The starting design is an 86-residue helical minibinder set against the lasso peptide biosynthesis B2 protein from Actinomycetes.

Target: MPVLPDHDVRVSTPQWVLTAVAVVVARRLVRRTPQELCRLLTRVRGDAPLATYAEAKRARDTVLAVSTRCCGRNACLLRSVATVLVCRMNGSWPTWCTGVLSAPPFVAHAWVEAEGSAVDEFADGTTYSRICSV

Starting binder: MKKKKYTKEQKAAMLMFLFDGNQDDFGFLKYARKAIKENLGEEALKIYDELVDIYKKDPEKGLKKLKENGITSIDSFVDYLEEKSQ

The predicted pose of the binder on its target:
């Protein structure tokens, strides 16, 4: 089942362009190993202030509205990386997380957290064994 | 033979049961397979690939296969691969 943005997300032309660029960059970054990706995202984060939940959710919804590739049920890595890049370009940083389901089938997942909560994802600490977070 | 200790990150990375989600750009499965080969050996990788193939063809059968072999956690999965590859 595809992941879709909330109803009627408005995306200005500058935000559409910014988000499209973020998705293109994210496509290159997701080819890396988890460790390399974590190191790169740490550098991209720099000293950016923490994103609010609303900022992170808006960024995620914008990514889903702009990119059909990010709407796939299995696009969690691309979607999450694009989301943090959009936040960074708008001056903030949520927490990027990746891990593996702690029980069978041990599926890898990637998501974004803000203000202590996963943004529109069901990913708590007992469900996933984290590989890293930035 | 002395049992090798692995960090939590190493265990998680070795055991991702990754289905093809992003057809062009997902490096995690490549990393998991490489980590298993380097840390547990080629025979462990073969066993891992067989389990992945079973799951991909029939997820219900794959989950049953994991359960039947006592694979209920990351730790037990590592233990299973080590035992069967010796």
């Amino acid at each position: 089942m595809p992941v879709l943005p909330d109803h009627d997300v408005r995306v200005s032309t500058p935000q559409w362009v910014l988000t499209a660029v973020a998705v293109v960059v994210a496509r290159r970054l997701v080819r890396r190993t988890p460790q390399e990706l974590c190191r790169l995202l740490t550098r991209v984060r720099g000293d950016a202030p923490l994103a609010t939940y609303a900022e992170a959710k808006r960024a995620r919804d914008t990514v889903l509205a702009v990119s059909t590739r990010c709407c796939g049920r299995n696009a969690c890595l691309l979607r999450s990386v694009a989301t943090v890049l959009v936040c960074r370009m708008n001056g903030s940083w949520p927490t990027w997380c990746t891990g593996v389901l702690s029980a069978p089938p041990f599926v890898a997942h990637a998501w974004v957290e803000a203000e202590g909560s996963a943004v529109d994802e069901f990913a708590d600490g007992t469900t996933y064994s984290r590989i890293c977070s930035v | 033979m002395k049992k090798k200790k692995y960090t939590k990150e190493q265990k998680a990375a070795m055991l991702m049961f990754l289905f093809d989600g992003n057809q062009d750009d997902f490096g995690f499965l490549k990393y998991a397979r490489k980590a298993i080969k380097e840390n547990l050996g080629e025979e462990a990788l073969k066993i891992y690939d067989e389990l992945v193939d079973i799951y991909k063809k029939d997820p219900e059968k794959g989950l049953k296969k994991l359960k039947e072999n006592g694979i209920t956690s990351i730790d037990s999965f590592v233990d299973y691969l080590e035992e069967k590859s010796q």

The binder's Phe17, Tyr55, Leu63, Ile71, Ile74 and Phe77 gather around the target loop bearing Pro104, Pro105 and Phe106. Binder Ala12 and Met16 rest on target Val100, while binder Phe28 and Tyr31 meet the region around target Pro34. All structures and outcomes here are computed, and none has been measured. Each design mutates the binder and is compared with the best so far, called the reference.

What does L15F+F26M do, when Leu15 grazes target Val100 and Phe106 and Phe26 has no stable contact?

Prediction: The pair is neutral, so the reference stands. Phe15 brushes target Phe106, and Met26 target Val30 and Leu77, probably too lightly to matter.

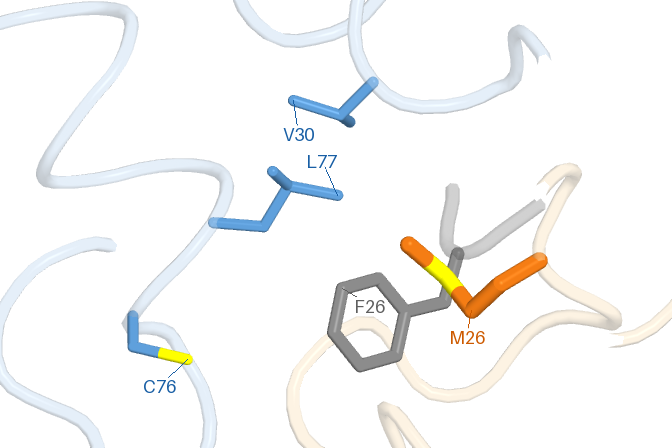
F26M, with the old side chain gray, the new one orange, and target Val30, Cys76 and Leu77 blue. Each close-up shows one of several predicted models, with close polar atoms joined by dashes; the text counts only contacts that most of the models share.

Ala12 rests on target Val100, and Met16 on target Val100, Ala108 and Ile131. How does A12W+M16E fare?

Prediction: It is strongly deleterious and is dropped. No reliable binding pose emerges; added bulk, a charge on a nonpolar patch, or both may be responsible.

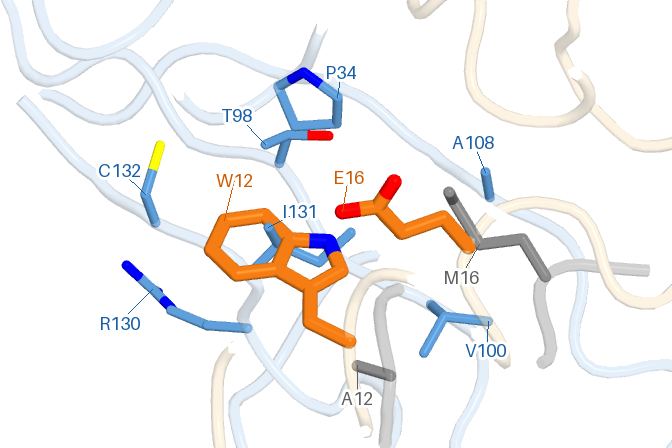
A12W+M16E, overlaid on the reference pose, near target Val100, Ala108 and Ile131.

Loop residue Ile71 lies against target Phe106. What follows from I71R?

Prediction: The change is neutral and is not kept. Arg71 only grazes target Pro104, but binder Leu15 now meets target Phe106, perhaps compensating.

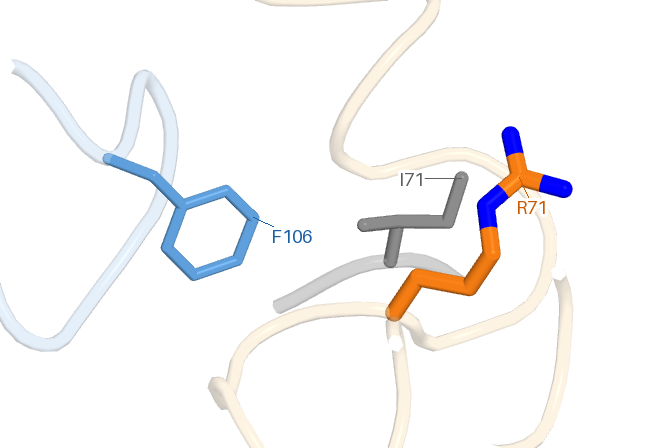
I71R beside target Phe106.

In the fifth helix, Ile74 contacts target Ser102 and Phe106. What about I74L?

Prediction: This design is expected to bind more tightly and becomes the reference. Leu74 contacts target Val100 and Phe106, suggesting that moving the side chain's branch point gives a better fit between two nonpolar partners.

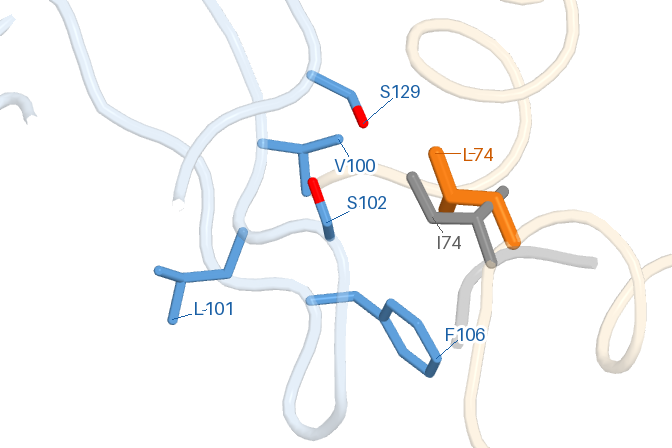
I74L among target Val100, Ser102 and Phe106.

Glu9 now skims target Arg130 and Ile131, and Ile71 still meets target Phe106. What does E9Q+I71W bring?

Prediction: The pair is strongly deleterious and is discarded. The binder cannot be placed with confidence. Since position 71 tolerates arginine, the cause may be tryptophan's rigid bulk or the lost charge at 9.

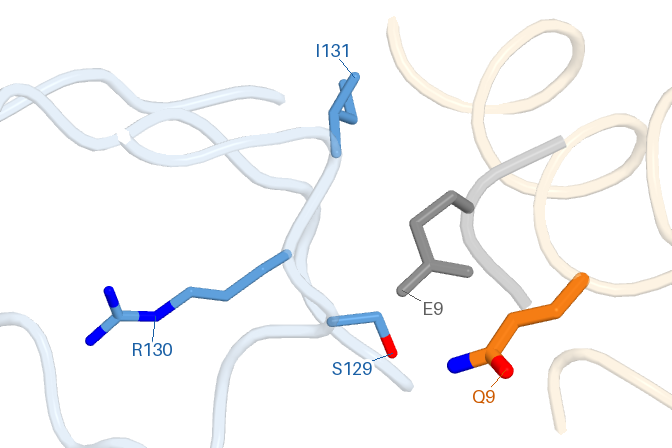
E9Q, overlaid on the reference pose, near target Arg130 and Ile131.

What of D25N+I36V, where Asp25 brushes target Val30 and Leu77 and Ile36 has no lasting contact?

Prediction: Binding is modelled as weaker, and the reference stays. Asn25 still brushes target Leu77 and Val36 gains no partner, so the contacts do not explain the loss.

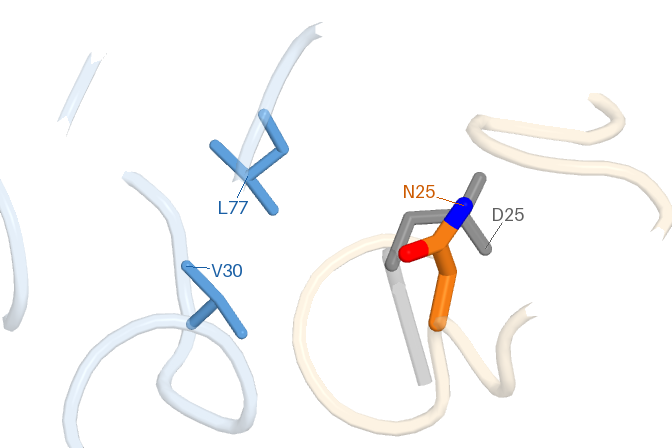
D25N near target Val30 and Leu77.

D25E+Y55F alters that same aspartate and Tyr55, which leans on target Pro105. What happens?

Prediction: The effect is strongly deleterious, and neither mutation is kept. With no dependable pose, the longer acid and the missing hydroxyl both remain possible causes.

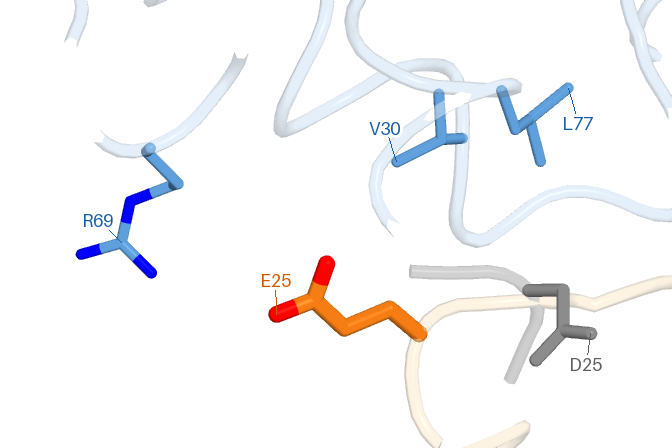
D25E near target Val30, Arg69 and Leu77.

Ala12 now sits against target Ser129, and Phe19 against target Pro105. How does A12F+F19V compare?

Prediction: It is dropped as strongly deleterious. Its pose is uncertain, possibly through crowding at 12 or lost aromatic surface at 19.

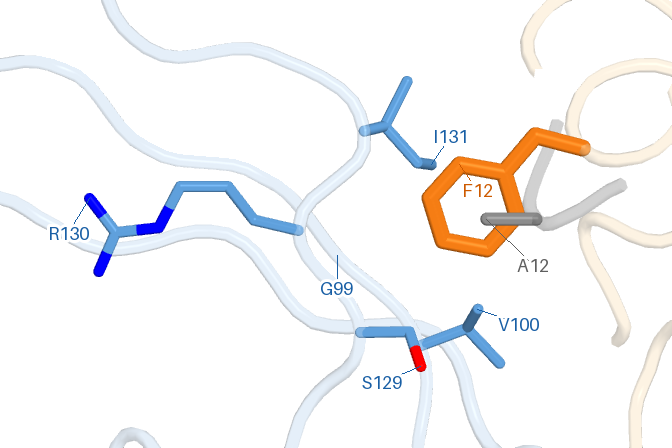
A12F near target Val100, Ser129 and Ile131.

Leu15 grazes target Phe106, while Phe28, in the second helix, nestles among target Thr33, Pro34, Leu37, Leu77 and Thr98. What does L15V+F28L do?

Prediction: The design is predicted to bind more weakly and is set aside. Val15 keeps the light touch, but Leu28 holds no stable contact, suggesting that leucine is too small for this pocket.

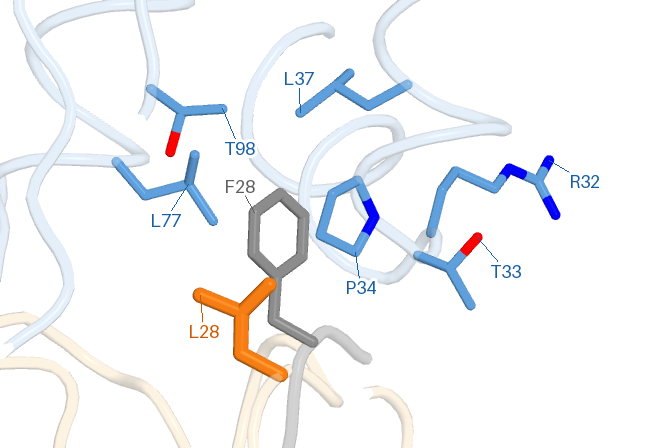
F28L among target Pro34, Leu37, Leu77 and Thr98.

Met16 covers target Val100 and Ala108, and Asp24 skims target Val30, Leu77 and Leu78. What comes of M16V+D24V?

Prediction: The result is neutral, leaving the reference unchanged. Val24 has no steady partner, while Val16 keeps both of methionine's, so a smaller nonpolar residue seems sufficient there.

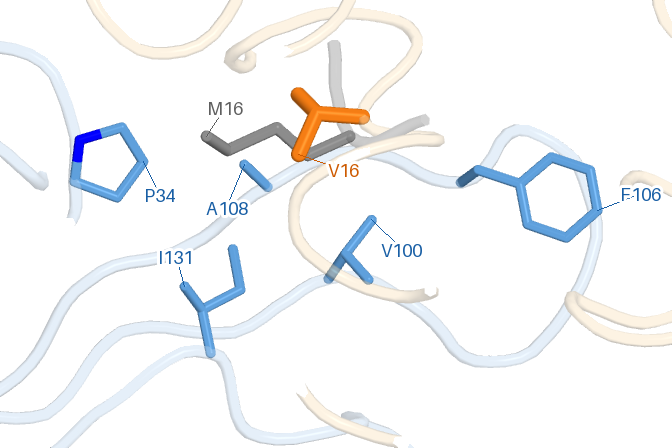
M16V near target Val100 and Ala108.

Loop residue Leu18 lightly touches target Phe106. What is the effect of L18Y?

Prediction: It is neutral and is not adopted. Tyr18 forms a backbone hydrogen bond with target Ala108, without evident net gain.

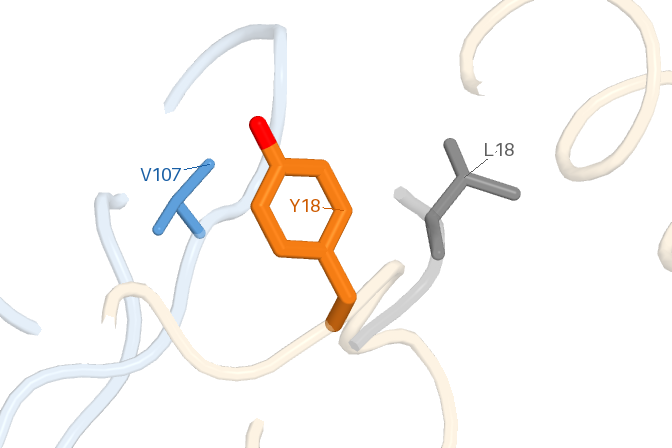
L18Y beside target Val107, with the old binder overlaid on the new pose.

What about L18I+L63P, which changes that leucine and Leu63, a fourth-helix residue lying on target Pro104 and Pro105?

Prediction: The pair is deleterious and is left behind. Ile18 grazes target Ala108, and Pro63 retains only target Pro105. Proline, lacking a backbone amide hydrogen, may also disturb the helix.

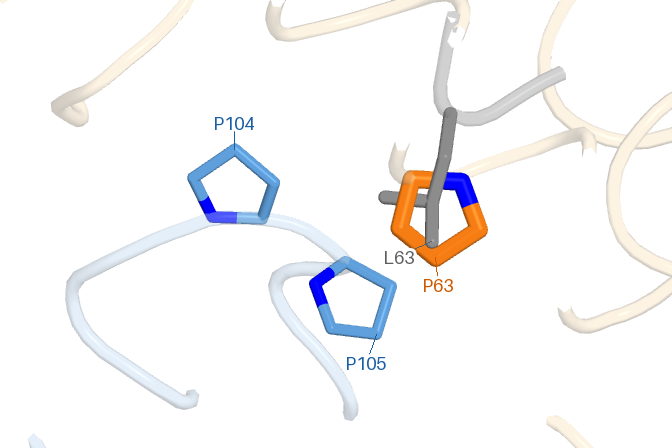
L63P beside target Pro104 and Pro105.

Gln23 has no stable partner, and Leu74 spans target Val100 and Phe106. How does Q23K+L74F fare?

Prediction: It is strongly deleterious, so the reference holds. No clear pose forms. The ring may overfill the space at 74, or lysine may be repelled by nearby target arginines.

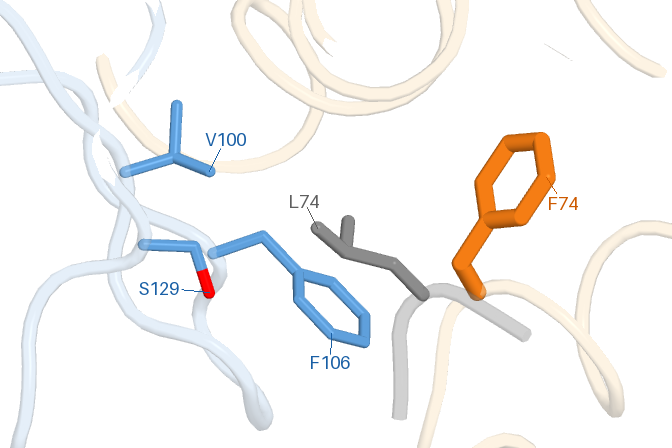
L74F near target Val100, Phe106 and Ser129.

Neither loop residue Gln23 nor third-helix Tyr48 steadily touches the target. What does Q23E+Y48R do?

Prediction: This design is predicted to bind far more tightly and becomes the reference. Glu23 forms a salt bridge with target Arg69, while Arg48 has no steady target contact. The charge pairing is a plausible reason, though neither mutation is tested alone.

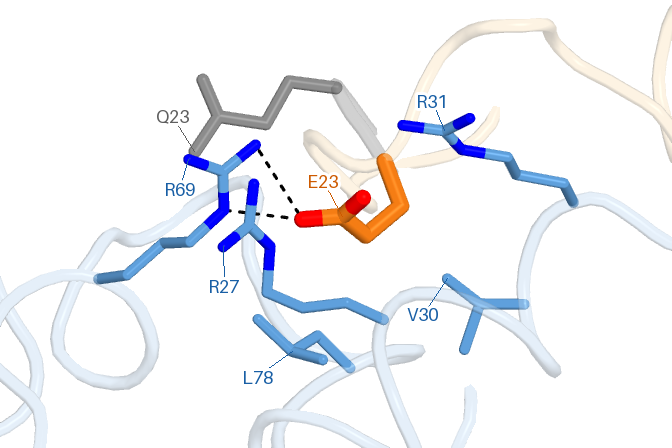
Q23E near target Arg27, Arg31 and Arg69, with the old binder overlaid on the new pose.

Leu18 now has a backbone hydrogen bond to target Ala108, and Leu66 rests on target Pro104. What follows from L18Y+L66G?

Prediction: The pair is beneficial and gives the next reference. Tyr18 keeps the bond and adds packing against target Val107, while Gly66 loses contact. Binder Asp20 gains a salt bridge to target Arg73, and binder Gly27 a backbone hydrogen bond to target Arg31. Because L18Y alone is neutral in the earlier setting, the gain may reflect a wider resettling of the binder.

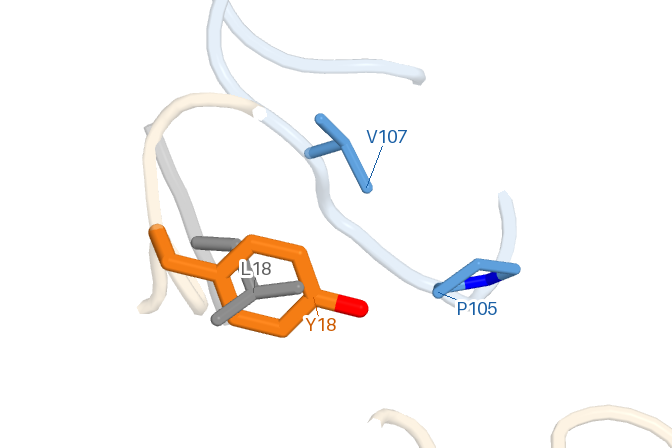
L18Y near target Pro105 and Val107.

Phe28 sits among target Pro34, Leu37, Leu77, Thr98 and Ile131, and Tyr31 lies along target Thr33, Pro34 and Gln35. What of F28I+Y31V?

Prediction: Computed binding is far weaker, and the design is dropped. Ile28 retains only target Pro34 and Leu77, and Val31 only target Thr33. The smaller side chains apparently cannot cover what the rings do.

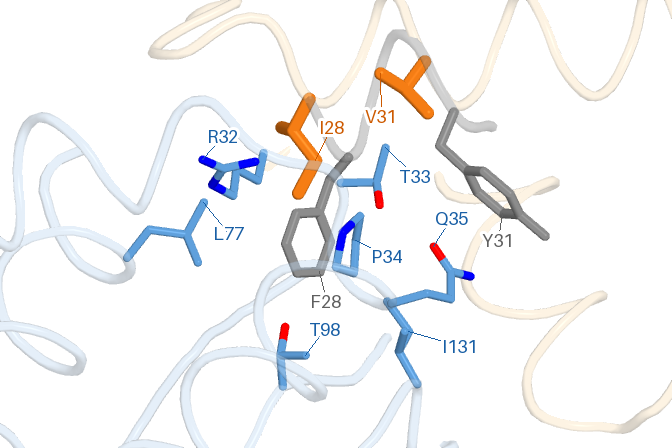
F28I+Y31V near target Thr33, Pro34, Gln35 and Leu77.

How does A12L+F28Y fare, with Ala12 against target Ser129 and Ile131 and Phe28 in that same pocket?

Prediction: It is strongly deleterious and is not kept. Leu12 retains its partners, but binder Glu9 and Ala13 lose target Ile131. Tyr28 hydrogen-bonds to target Thr98 and reaches Ala108, yet loses target Leu37 and Ile131. Either enlargement could disrupt a close fit.

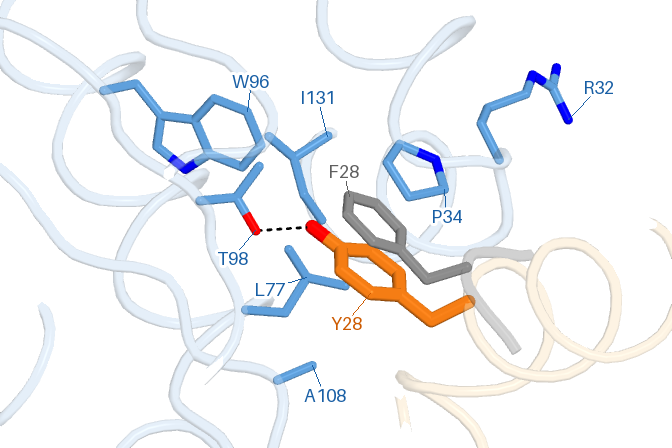
F28Y among target Pro34, Leu77, Thr98 and Ala108.

A12F+I71M changes the same alanine and Ile71, which contacts target Phe106. What results?

Prediction: The outcome is strongly deleterious, and the reference remains. No trustworthy pose appears, as with the earlier A12F design, which points toward crowding at 12 without proving it.

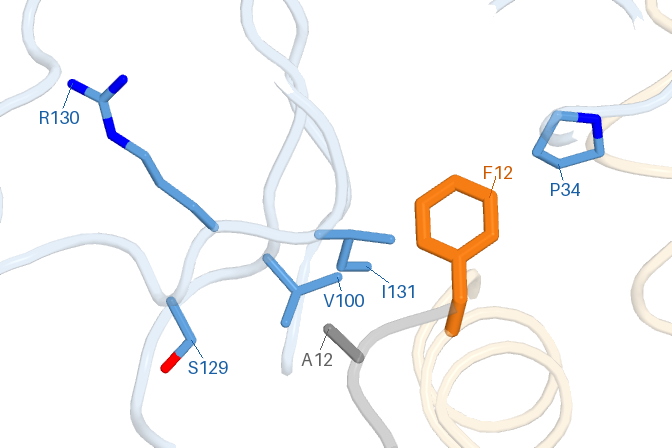
A12F near target Val100, Ser129 and Ile131.

In the first helix, Ala12 and Ala13 share target Ile131, with Ala12 also on target Ser129. What does A12Y+A13Y do?

Prediction: It is rejected as strongly deleterious. Tyr12 adds target Val100 and a hydrogen bond to target Ser129, and Tyr13 adds target Pro34. However, binder Asp20 and Gly27 lose their links to target Arg73 and Arg31, so the rings may shift the binder at a cost elsewhere.

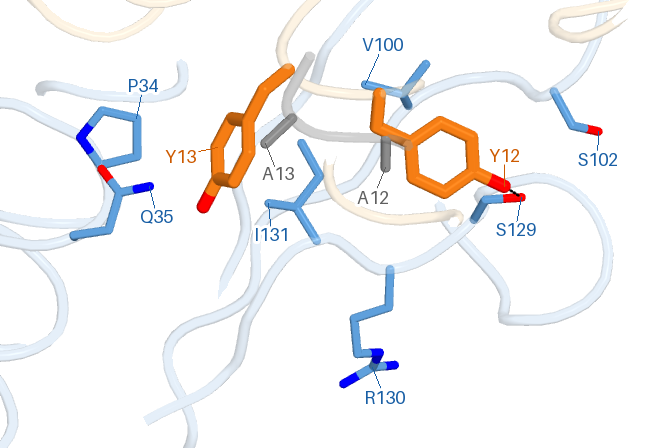
A12Y+A13Y near target Pro34, Val100, Ser129 and Ile131.

The best design carries L18Y+Q23E+Y48R+L66G+I74L. Its interface is confidently modelled, and it is predicted to bind far more tightly than the start.

Final binder: MKKKKYTKEQKAAMLMFYFDGNEDDFGFLKYARKAIKENLGEEALKIRDELVDIYKKDPEKGLKKGKENGITSLDSFVDYLEEKSQ

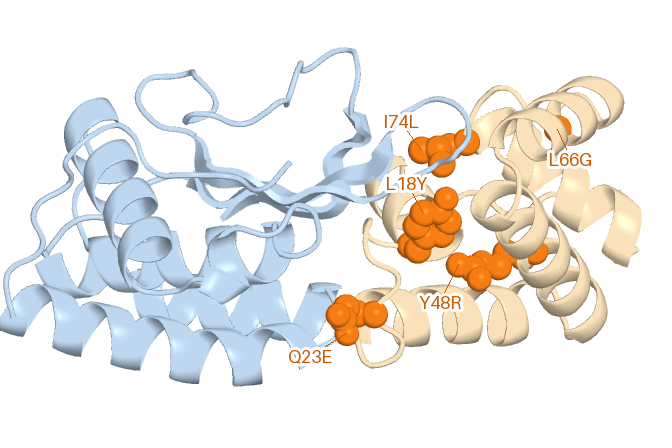
The final complex, with the target pale blue, the binder pale orange and the mutated side chains as orange spheres.

The predictions favor a binder that surrounds target Phe106 with nonpolar side chains, namely Phe17, Leu74 and Phe77, with Tyr55 on the neighboring target prolines. Leucine is preferred to isoleucine at 74, while 16 accepts methionine or valine. Binder residues 17 and 18 pair their backbones with target Phe106 and Ala108, and the rings of binder Phe19, Phe28 and Tyr31 cover the surface around target Leu77 and Pro34. Acidic residues at binder positions 20 and 23 appear to suit the target's arginines, although only Asp20 shows a salt bridge in the final model.

The predictions disfavor designs that enlarge Ala12, replace Phe28, put proline at 63 or alter Asp25. Each of these warnings comes from paired mutations, and those for 12 and 28 have the most support.